Interviewer: The target is a CsbD family protein, and the binder is an antibody Fv.

The target sequence is: MNWDKIEGNWKQMKGDVKTRWGKLTDDQLDVIDGKREKLAGQLQESYGIGREEAEQQIKEFEDSSR

The starting design is: VH: QVQLVESGAEVKKPGSSVKVSCKASGGTFSSSRSSWVRQAPGRGLEWMGRFSAYSGFTNYAQNFPGRVTITADKSTSTVYMELRSLTSDDTAVYYCARYDSSDDEEVWGQGTMVTVSS VL: AIRMTQSPSTLSASVGDRVTITCRASQTVNFYLAWYQQKPGKAPKLLIYDADTLESGVPSRFSGSGSGTEFTLTISSLQPDDFATYYCQQNSPSEPPTFGQGTRLEIK

Predicted structure:
């Protein structure tokens, strides 16, 4: 899946993102604003994981529908 | 170009099980997801389940409760689907499909006809 | 499970026609919608994924649109090779994938 489509539909996508990563708050999702880089940084902080693992989780989410 | 080859057609009796294999030539197993889809003669497509080699997770459709098991053999790049407690309603062509995120391409096997009759 | 309903069930058309097939979901699937083409005796072939993204190698006369619960597949100028059965499939990450019941596109 192309992250550009997720970013362009962020309002609709926030629910799916929050379901996948339940520790993220609505305020944090608003700050992320569909930016892949910001999501990766927030996952590192909220879940205590490294950048590589955060990127792997984001890639898995991006491809999960296929 | 990845190709998927499924095992041959099978004729089964009610109450028995069938296990269909799906072997990939090429591609990267660890970045792939394999799905099973069936189609009864003259009917539509029915999604059965998916195995992700990336996560190791398997997901199943709700309409086969406890009857479907999907497994994989990484060393041979092969995914298997076992359907148990067969009835005549299970007569169908069984397709495997694989998506490999490393080349962003979906490929399908040729289909395996499973006939369940007494 | 998310029900996918296609319309029409059968569509008759001539070469050169503009053809539209509709798919409706029982709940939102955002943009997680694919279109497949299937000819008798063959495996399904992916045409469109993510509602409007054309799969590599698929002719540009095919296009998809929609989001949420209503989606369309359009063939801008029907060719002889396009007579087939078409299926939509939702693949929202929150639910198991489901197919529509299919639309058979016939000559005439």
């Amino acid at each position: 899946m192309n992250w550009d489509k997720i970013e362009g539909n962020w309002k609709q996508m926030k629910g799916d993102v929050k379901t996948r990563w339940g520790k993220l708050t609505d305020d944090q999702l608003d700050v992320i604003d569909g930016k892949r880089e910001k999501l990766a940084g927030q996952l590192q902080e909220s879940y205590g994981i490294g950048r590589e693992e955060a990127e792997q989780q984001i890639k898995e989410f991006e491809d999960s529908s296929r | 170009q990845v190709q998927l080859v499924e095992s041959g057609a099978e004729v089964k009796k009610p109450g028995s099980s069938v296990k269909v294999s799906c072997k990939a030539s090429g591609g990267t197993f660890s970045s792939s997801r394999s799905s099973w889809v069936r189609q009864a003669p003259g009917r539509g497509l029915e999604w059965m389940g998916r195995f992700s080699a990336y996560s190791g997770f398997t997901n199943y459709a709700q309409n086969f409760p406890g009857r479907v098991t999907i497994t994989a053999d990484k060393s041979t790049s092969t995914v298997y689907m076992e359907l148990r407690s067969l009835t005549s309603d299970d007569t169908a062509v069984y397709y495997c499909a694989r998506y490999d995120s490393s080349d962003d391409e979906e490929v399908w096997g040729q289909g395996t006809m499973v006939t369940v009759s007494s | 499970a998310i029900r996918m309903t296609q319309s029409p069930s059968t569509l008759s058309a001539s070469v050169g026609d503009r053809v539209t097939i509709t798919c409706r979901a029982s709940q939102t699937v955002n943009f997680y919608l694919a279109w497949y083409q299937q000819k008798p005796g063959k495996a399904p072939k992916l045409l469109i994924y993510d509602a409007d993204t054309l799969e590599s190698g698929v002719p540009s006369r095919f296009s998809g649109s929609g989001s949420g619960t209503e989606f369309t597949l359009t063939i801008s100028s029907l060719q002889p090779d396009d007579f087939a059965t078409y299926y939509c499939q939702q693949n929202s990450p929150s639910e198991p994938p489901t197919f529509g019941q299919g639309t058979r596109l016939e000559i005439k």

Where is the site?

Designer: It is mostly helical, bringing together residues from Met1 to Arg20 and from Gln56 to the terminal Arg66. Numbering is sequential along each chain, and antibody residues carry VH or VL, so unlabelled residues are the target's. The structures, and every verdict on whether a change helps, harms or maintains binding, are computed rather than measured.

Interviewer: What happens in the first trial, VH R33K?

Designer: It is level with the start by the score, so it is not kept. In CDR-H1, arginine rests against Asp63, whereas lysine hydrogen bonds to the backbones of Asp63 and Arg66. One positive side chain seems to serve about as well as the other.

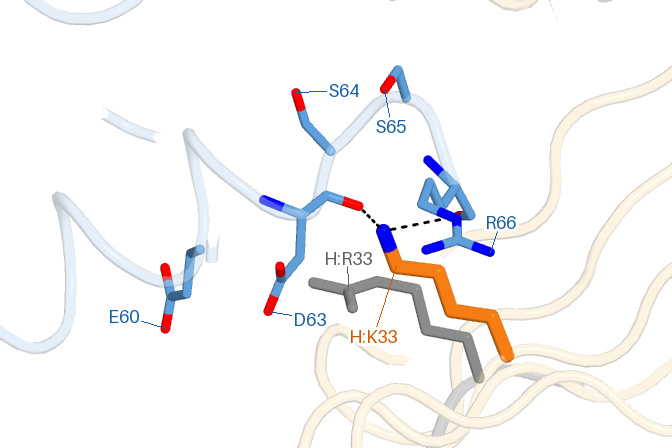
VH R33K, with the old side chain gray, the new one orange, and target Glu60, Asp63, Ser64, Ser65 and Arg66 blue. Only one of the repeated predictions is pictured each time, with dashes for its possible hydrogen bonds; a bond that most other predictions lack is treated as absent in the text.

Interviewer: What about VH R50T with VL T53V/N91D?

Designer: That combination is inferior by the score. Originally, VH Arg50 grazes Ser64, VL Thr53 grazes Lys5, and VL Asn91 lies against Ser65 and hydrogen bonds to its backbone. The variant cannot be placed reliably on the target, so its contacts are unknown and no single change can be blamed.

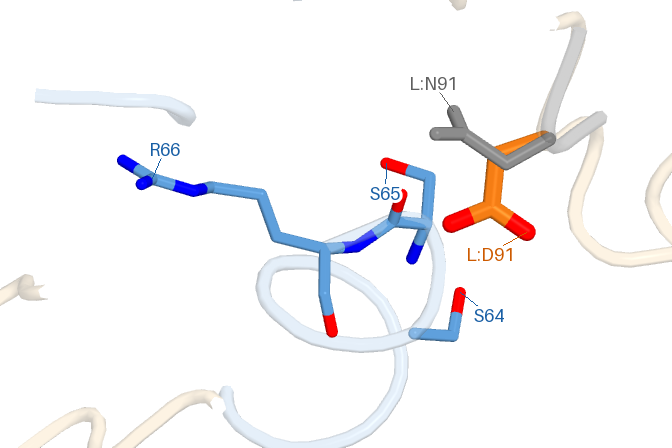
VL N91D with target Ser64, Ser65 and Arg66.

Interviewer: How does VH Y99H fare, in CDR-H3?

Designer: The score is essentially unchanged. Tyrosine lies against Arg66, and histidine keeps that contact while also reaching Asp63, which gains a hydrogen bond from VH Ser101. A smaller ring apparently suffices, though the added contacts bring no advantage.

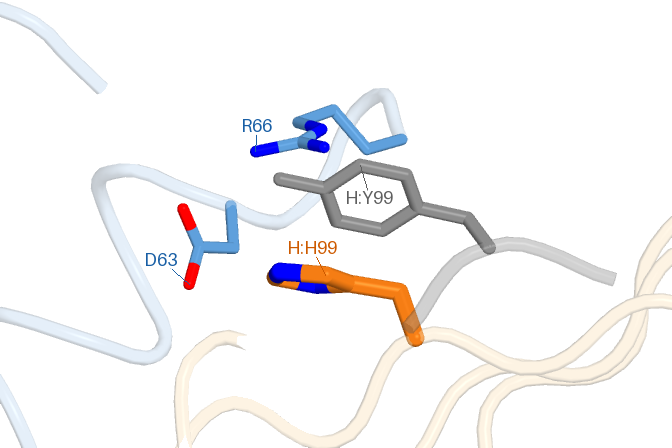
VH Y99H beside target Asp63 and Arg66.

Interviewer: And VL N91L, in CDR-L3?

Designer: It roughly ties with the start. Leucine still touches Ser65, but its hydrocarbon side chain cannot make asparagine's hydrogen bond. Nearby, Met13 trades its contact with VL Phe31 for one with VL Asn30, and VL Pro93 meets Asp16. The hydrogen bond looks dispensable.

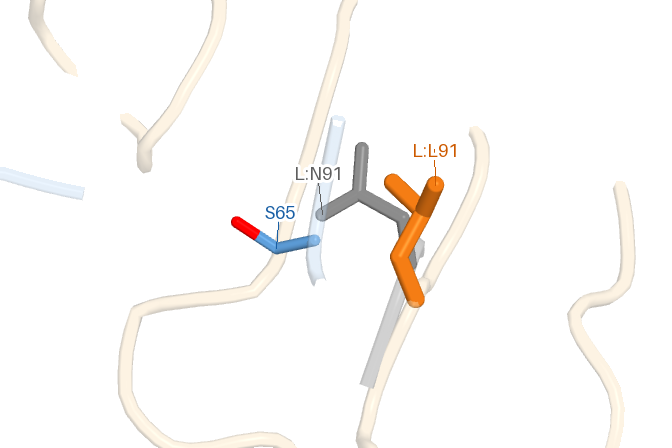
VL N91L beside target Ser65.

Interviewer: What comes of VH Y99F/D104T with VL P93G?

Designer: The score is again about equal, so the start remains the best design so far. Phenylalanine contacts Asp63 as well as Arg66, and VH Ser101 hydrogen bonds to Asp63. Threonine gives up the salt bridge from VH Asp104 to Arg66, and glycine loses proline's faint contacts with Asp16 and Ser64. Those losses are either minor or offset within the combination.

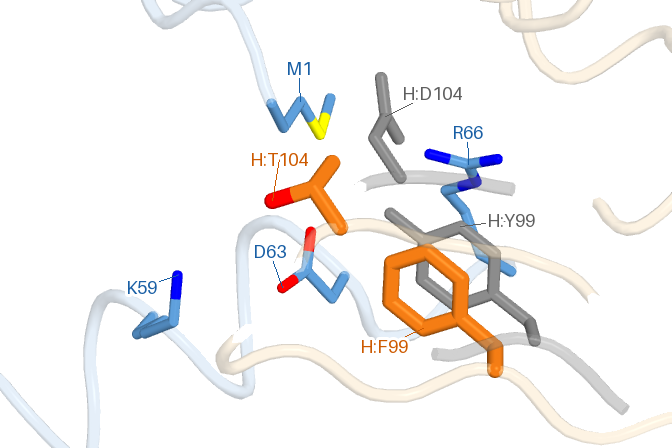
VH Y99F/D104T with target Met1, Lys59, Asp63 and Arg66.

Interviewer: What does VL N91K do?

Designer: It is superior by the score and becomes the best design so far. Yet lysine loses the hydrogen bond to the Ser65 backbone and only brushes Ser65 and Arg66. VL Pro93 gains contact with Asp16, but that also happens with VL N91L, without benefit. The contacts do not explain this gain.

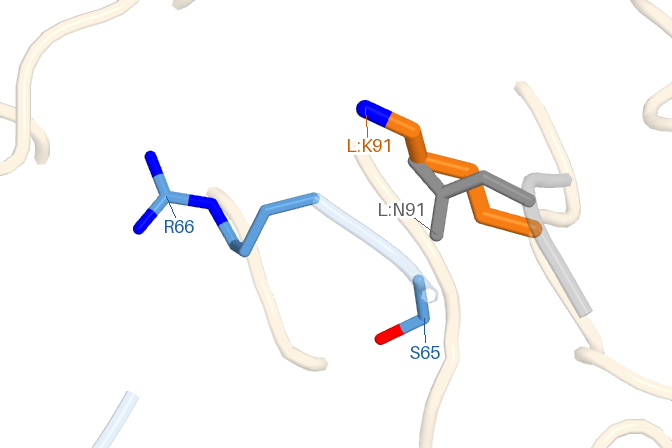
VL N91K near target Ser65 and Arg66.

Interviewer: With that lysine in place, what about VL Y49F?

Designer: It makes no real difference to the score. Either ring at this framework position rests against Arg66, suggesting that the tyrosine hydroxyl adds little. The contact between VL Pro93 and Asp16 disappears at no evident cost.

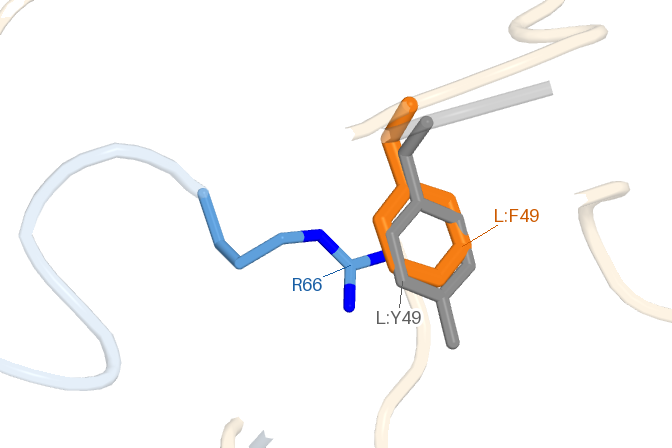
VL Y49F beside target Arg66.

Interviewer: How does the trial of VH S55Y/Y99G/D104S turn out?

Designer: It is far inferior by the score, and no trustworthy model of the complex emerges. Beforehand, VH Ser55 in CDR-H2 skims Glu60, VH Tyr99 lies against Asp63 and Arg66, and VH Asp104 forms a salt bridge with Arg66. Removing both a ring and a charge beside that arginine may be the cause, but the bulky new tyrosine could also contribute.

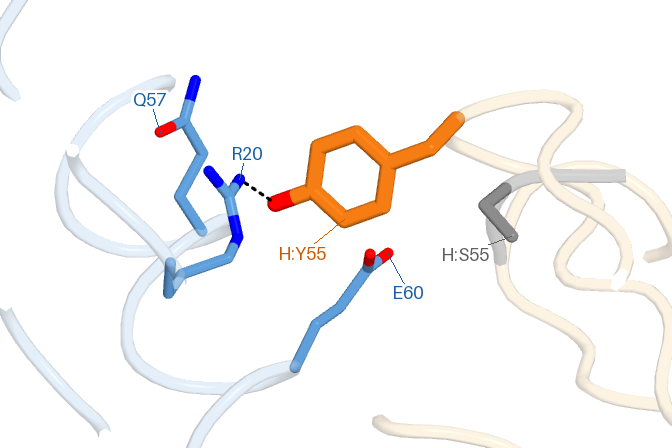
VH S55Y with target Arg20, Gln57 and Glu60.

Interviewer: And VH Y54F, also in CDR-H2?

Designer: That is on a par with the best design so far and is not adopted. Phenylalanine keeps tyrosine's contact with Glu60 and adds Lys59, while VL Pro93 slips off Asp16. This hydroxyl also appears unnecessary.

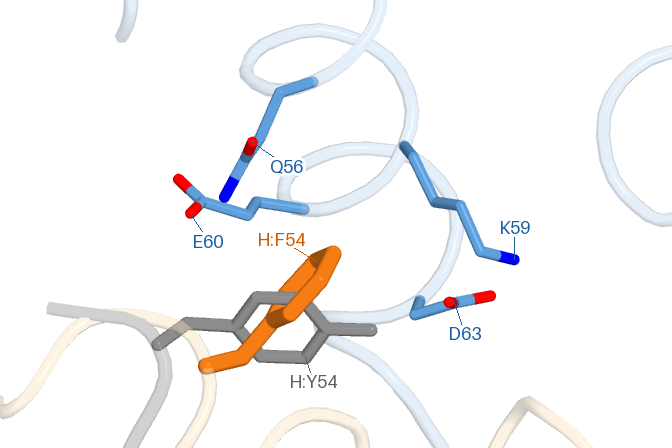
VH Y54F with target Gln56, Lys59, Glu60 and Asp63.

Interviewer: What happens with VL P93Y, in CDR-L3?

Designer: By the score it is superior, and it is carried forward. Proline contacts only Asp16, while tyrosine spreads across Asp16, Thr19, Arg20, Phe61 and Ser64. The broad ring probably helps by covering a patch where the two helical stretches meet.

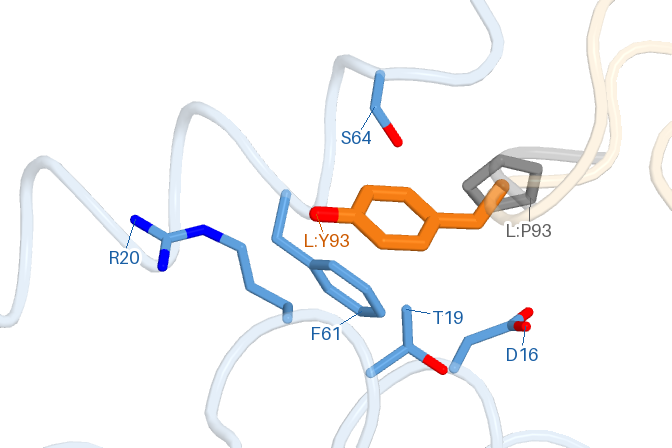
VL P93Y among target Asp16, Thr19, Arg20, Phe61 and Ser64.

Interviewer: How about VL N30L, in CDR-L1?

Designer: This change is superior by the score too, and it stays. Asparagine only grazes Gln12, Met13 and Asp16, whereas leucine settles against Gln12. Elsewhere, VL Tyr32 gains contact with Met1 and a hydrogen bond to Asp16, VH Tyr99 meets Asp63, and VL Lys91 loses contact with Ser65. The benefit may come from the nonpolar side chain's closer fit, those surrounding adjustments, or both.

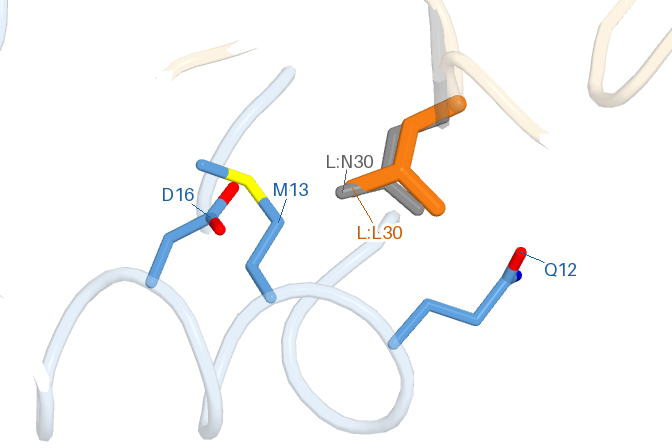
VL N30L near target Gln12, Met13 and Asp16.

Interviewer: What about VH R33K together with VL Y32L/P97R?

Designer: The trio is superior by the score, and all three enter the best design so far. Where VH Arg33 touches Ser64, lysine also contacts Asp63 and forms a salt bridge with Glu60. VL Leu32 keeps Met1 but gives up tyrosine's contact with Ser65 and hydrogen bond to Asp16. In CDR-L3, VL Pro97 has no stable target contact, while the longer arginine donates a hydrogen bond to the Ser64 backbone.

Around them, VL Phe31 reaches Ile6, VL Ser94 hydrogen bonds to Asp16, and VL Asp50 loses its packing against Lys5. VH R33K alone is neutral in the starting design, and the credit here cannot be assigned to any one change.

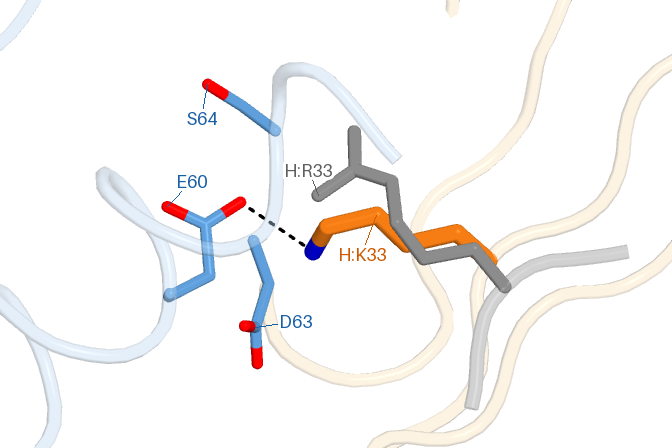
VH R33K with target Glu60, Asp63 and Ser64.

Interviewer: What is the result of VL D50Y, in CDR-L2?

Designer: It is inferior by the score. VL Asp50 hydrogen bonds to Ser65 and the Met1 backbone, and through its own backbone to Lys5. Tyrosine instead lies against Asn2, Lys5 and Arg66 and bonds to the Glu62 backbone. VL Lys91 and VL Tyr93 gain contacts, but VL Phe31 and VL Leu32 both lose Met1, and VL Thr53 loses its hydrogen bond to Lys5. The bulky ring seems to unsettle the arrangement around the target's N terminus.

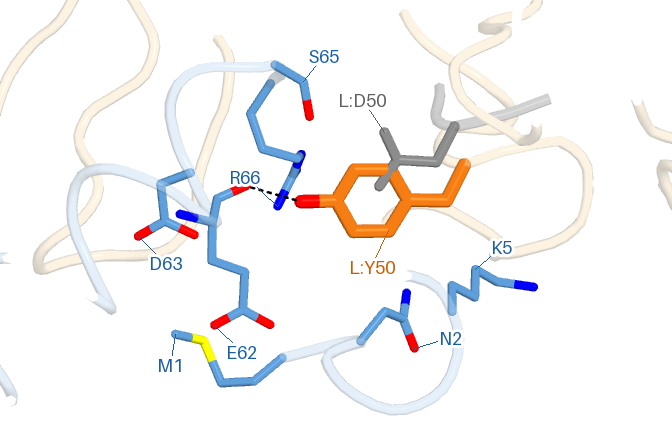
VL D50Y with target Met1, Asn2, Lys5, Glu62, Asp63, Ser65 and Arg66.

Interviewer: And VH Y99E?

Designer: By the score, that is far inferior. Tyrosine contacts Asp63 and Arg66 and hydrogen bonds to the latter. Glutamate loses Asp63 and forms a salt bridge with Arg66, which VL Lys91 now touches too. Meanwhile, the bridge from VH Asp104 to Arg66 disappears, as does the bond from VL Thr53 to Lys5. The new charge pair may merely replace an existing one, at the price of the ring's packing.

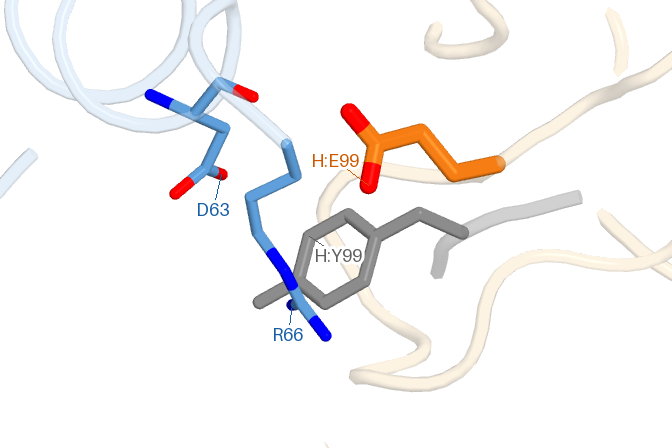
VH Y99E beside target Asp63 and Arg66.

Interviewer: How does VL Y93F compare?

Designer: It scores about the same, so tyrosine stays. Phenylalanine retains Asp16, Phe61 and Ser64, exchanging Thr19 and Arg20 for Met1 and Ser65. VH Arg50 and VL Arg97 gain hydrogen bonds to the Arg66 backbone, while VL Phe31 loses Ile6 and VL Ser94 loses its bond to Asp16. These exchanges appear to balance.

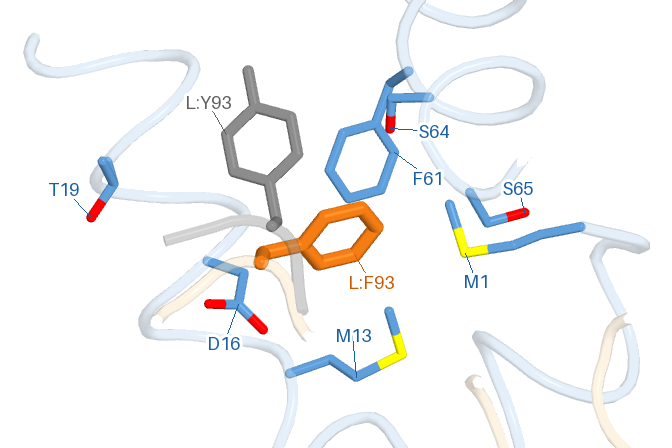
VL Y93F with target Met1, Met13, Asp16, Thr19, Phe61, Ser64 and Ser65.

Interviewer: What about VH K33E with VL L30N/Y93V?

Designer: The combination is roughly level by the score and is not kept. Glutamate replaces the salt bridge to Glu60 with a nearby like charge, asparagine keeps Gln12 but loses Met13, and valine holds only Asp16 and Phe61. VL Asp50 also loses its bonds to Met1 and Ser65. In possible compensation, VH Ser52 hydrogen bonds to Glu60, and VH Tyr54 trades Gln56 for Lys59 and a bond to Asp63. Still, the contacts do not fully explain this tolerance.

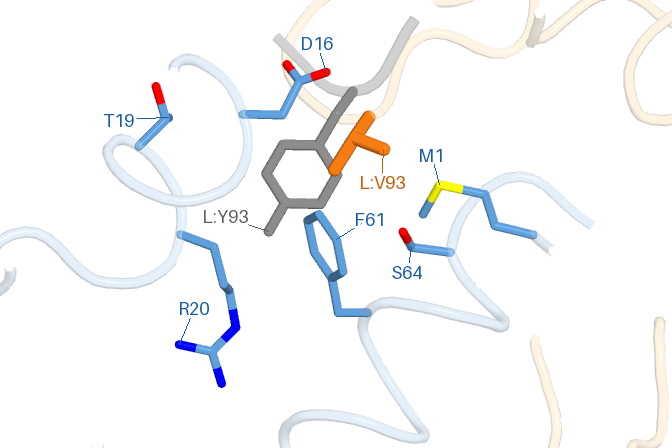
VL Y93V with target Met1, Asp16, Thr19, Arg20, Phe61 and Ser64.

Interviewer: What does VH Y99G do by itself?

Designer: It is far inferior by the score, and its placement on the target is uncertain. Glycine has no side chain to replace tyrosine's contacts with Asp63 and Arg66, and it may also loosen the loop. Since histidine is tolerated, as is phenylalanine in a combination, while glutamate and glycine are not, the ring is probably what matters.

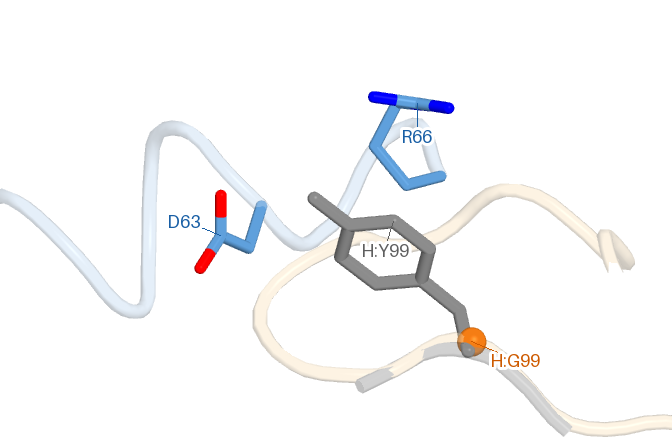
VH Y99G laid onto the earlier design's pose, with target Asp63 and Arg66.

Interviewer: Which design is best overall?

Designer: The one carrying VH R33K and VL N30L/Y32L/N91K/P93Y/P97R. It is far superior to the start by the score, and its interface is predicted with confidence.

Its sequence is: VH: QVQLVESGAEVKKPGSSVKVSCKASGGTFSSSKSSWVRQAPGRGLEWMGRFSAYSGFTNYAQNFPGRVTITADKSTSTVYMELRSLTSDDTAVYYCARYDSSDDEEVWGQGTMVTVSS VL: AIRMTQSPSTLSASVGDRVTITCRASQTVLFLLAWYQQKPGKAPKLLIYDADTLESGVPSRFSGSGSGTEFTLTISSLQPDDFATYYCQQKSYSEPRTFGQGTRLEIK

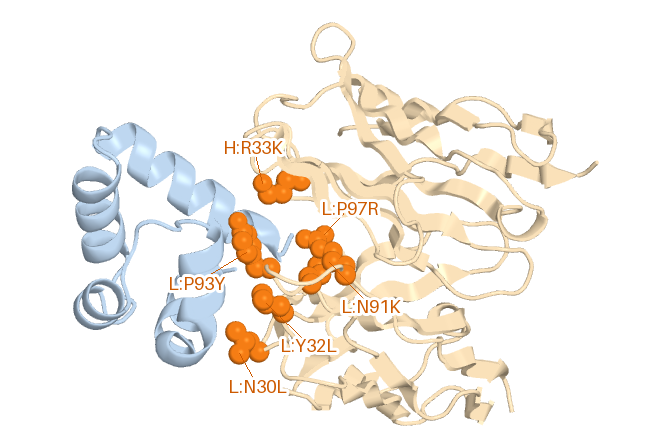
The whole final complex, with the target pale blue, the binder pale orange, and side chains that differ from the start as orange spheres.

Interviewer: What does this target want from a binder?

Designer: Most clearly, the predictions favor an aromatic ring at VH position 99 against Asp63 and Arg66. VL Tyr49 and the acidic VH Asp104 and VL Glu55 also surround that arginine. At the N terminus, they favor the small, polar VL Asp50, with VL Asp52 and VL Thr53 engaging Lys5, and VL Phe31 and VL Leu32 covering Met1.

Along the helices, they favor leucine at VL position 30 and a ring at VL position 93, although one combination does without both. Lysine is preferred at VL position 91 for unclear reasons. VH Lys33 near Glu60 and VL Arg97 near the Ser64 backbone are supported as a set with VL Leu32. The tyrosine hydroxyls tested appear optional. To preserve predicted binding, avoid glycine or glutamate at VH position 99 and a bulky ring at VL position 50, even when the replacement offers a new salt bridge or extra packing.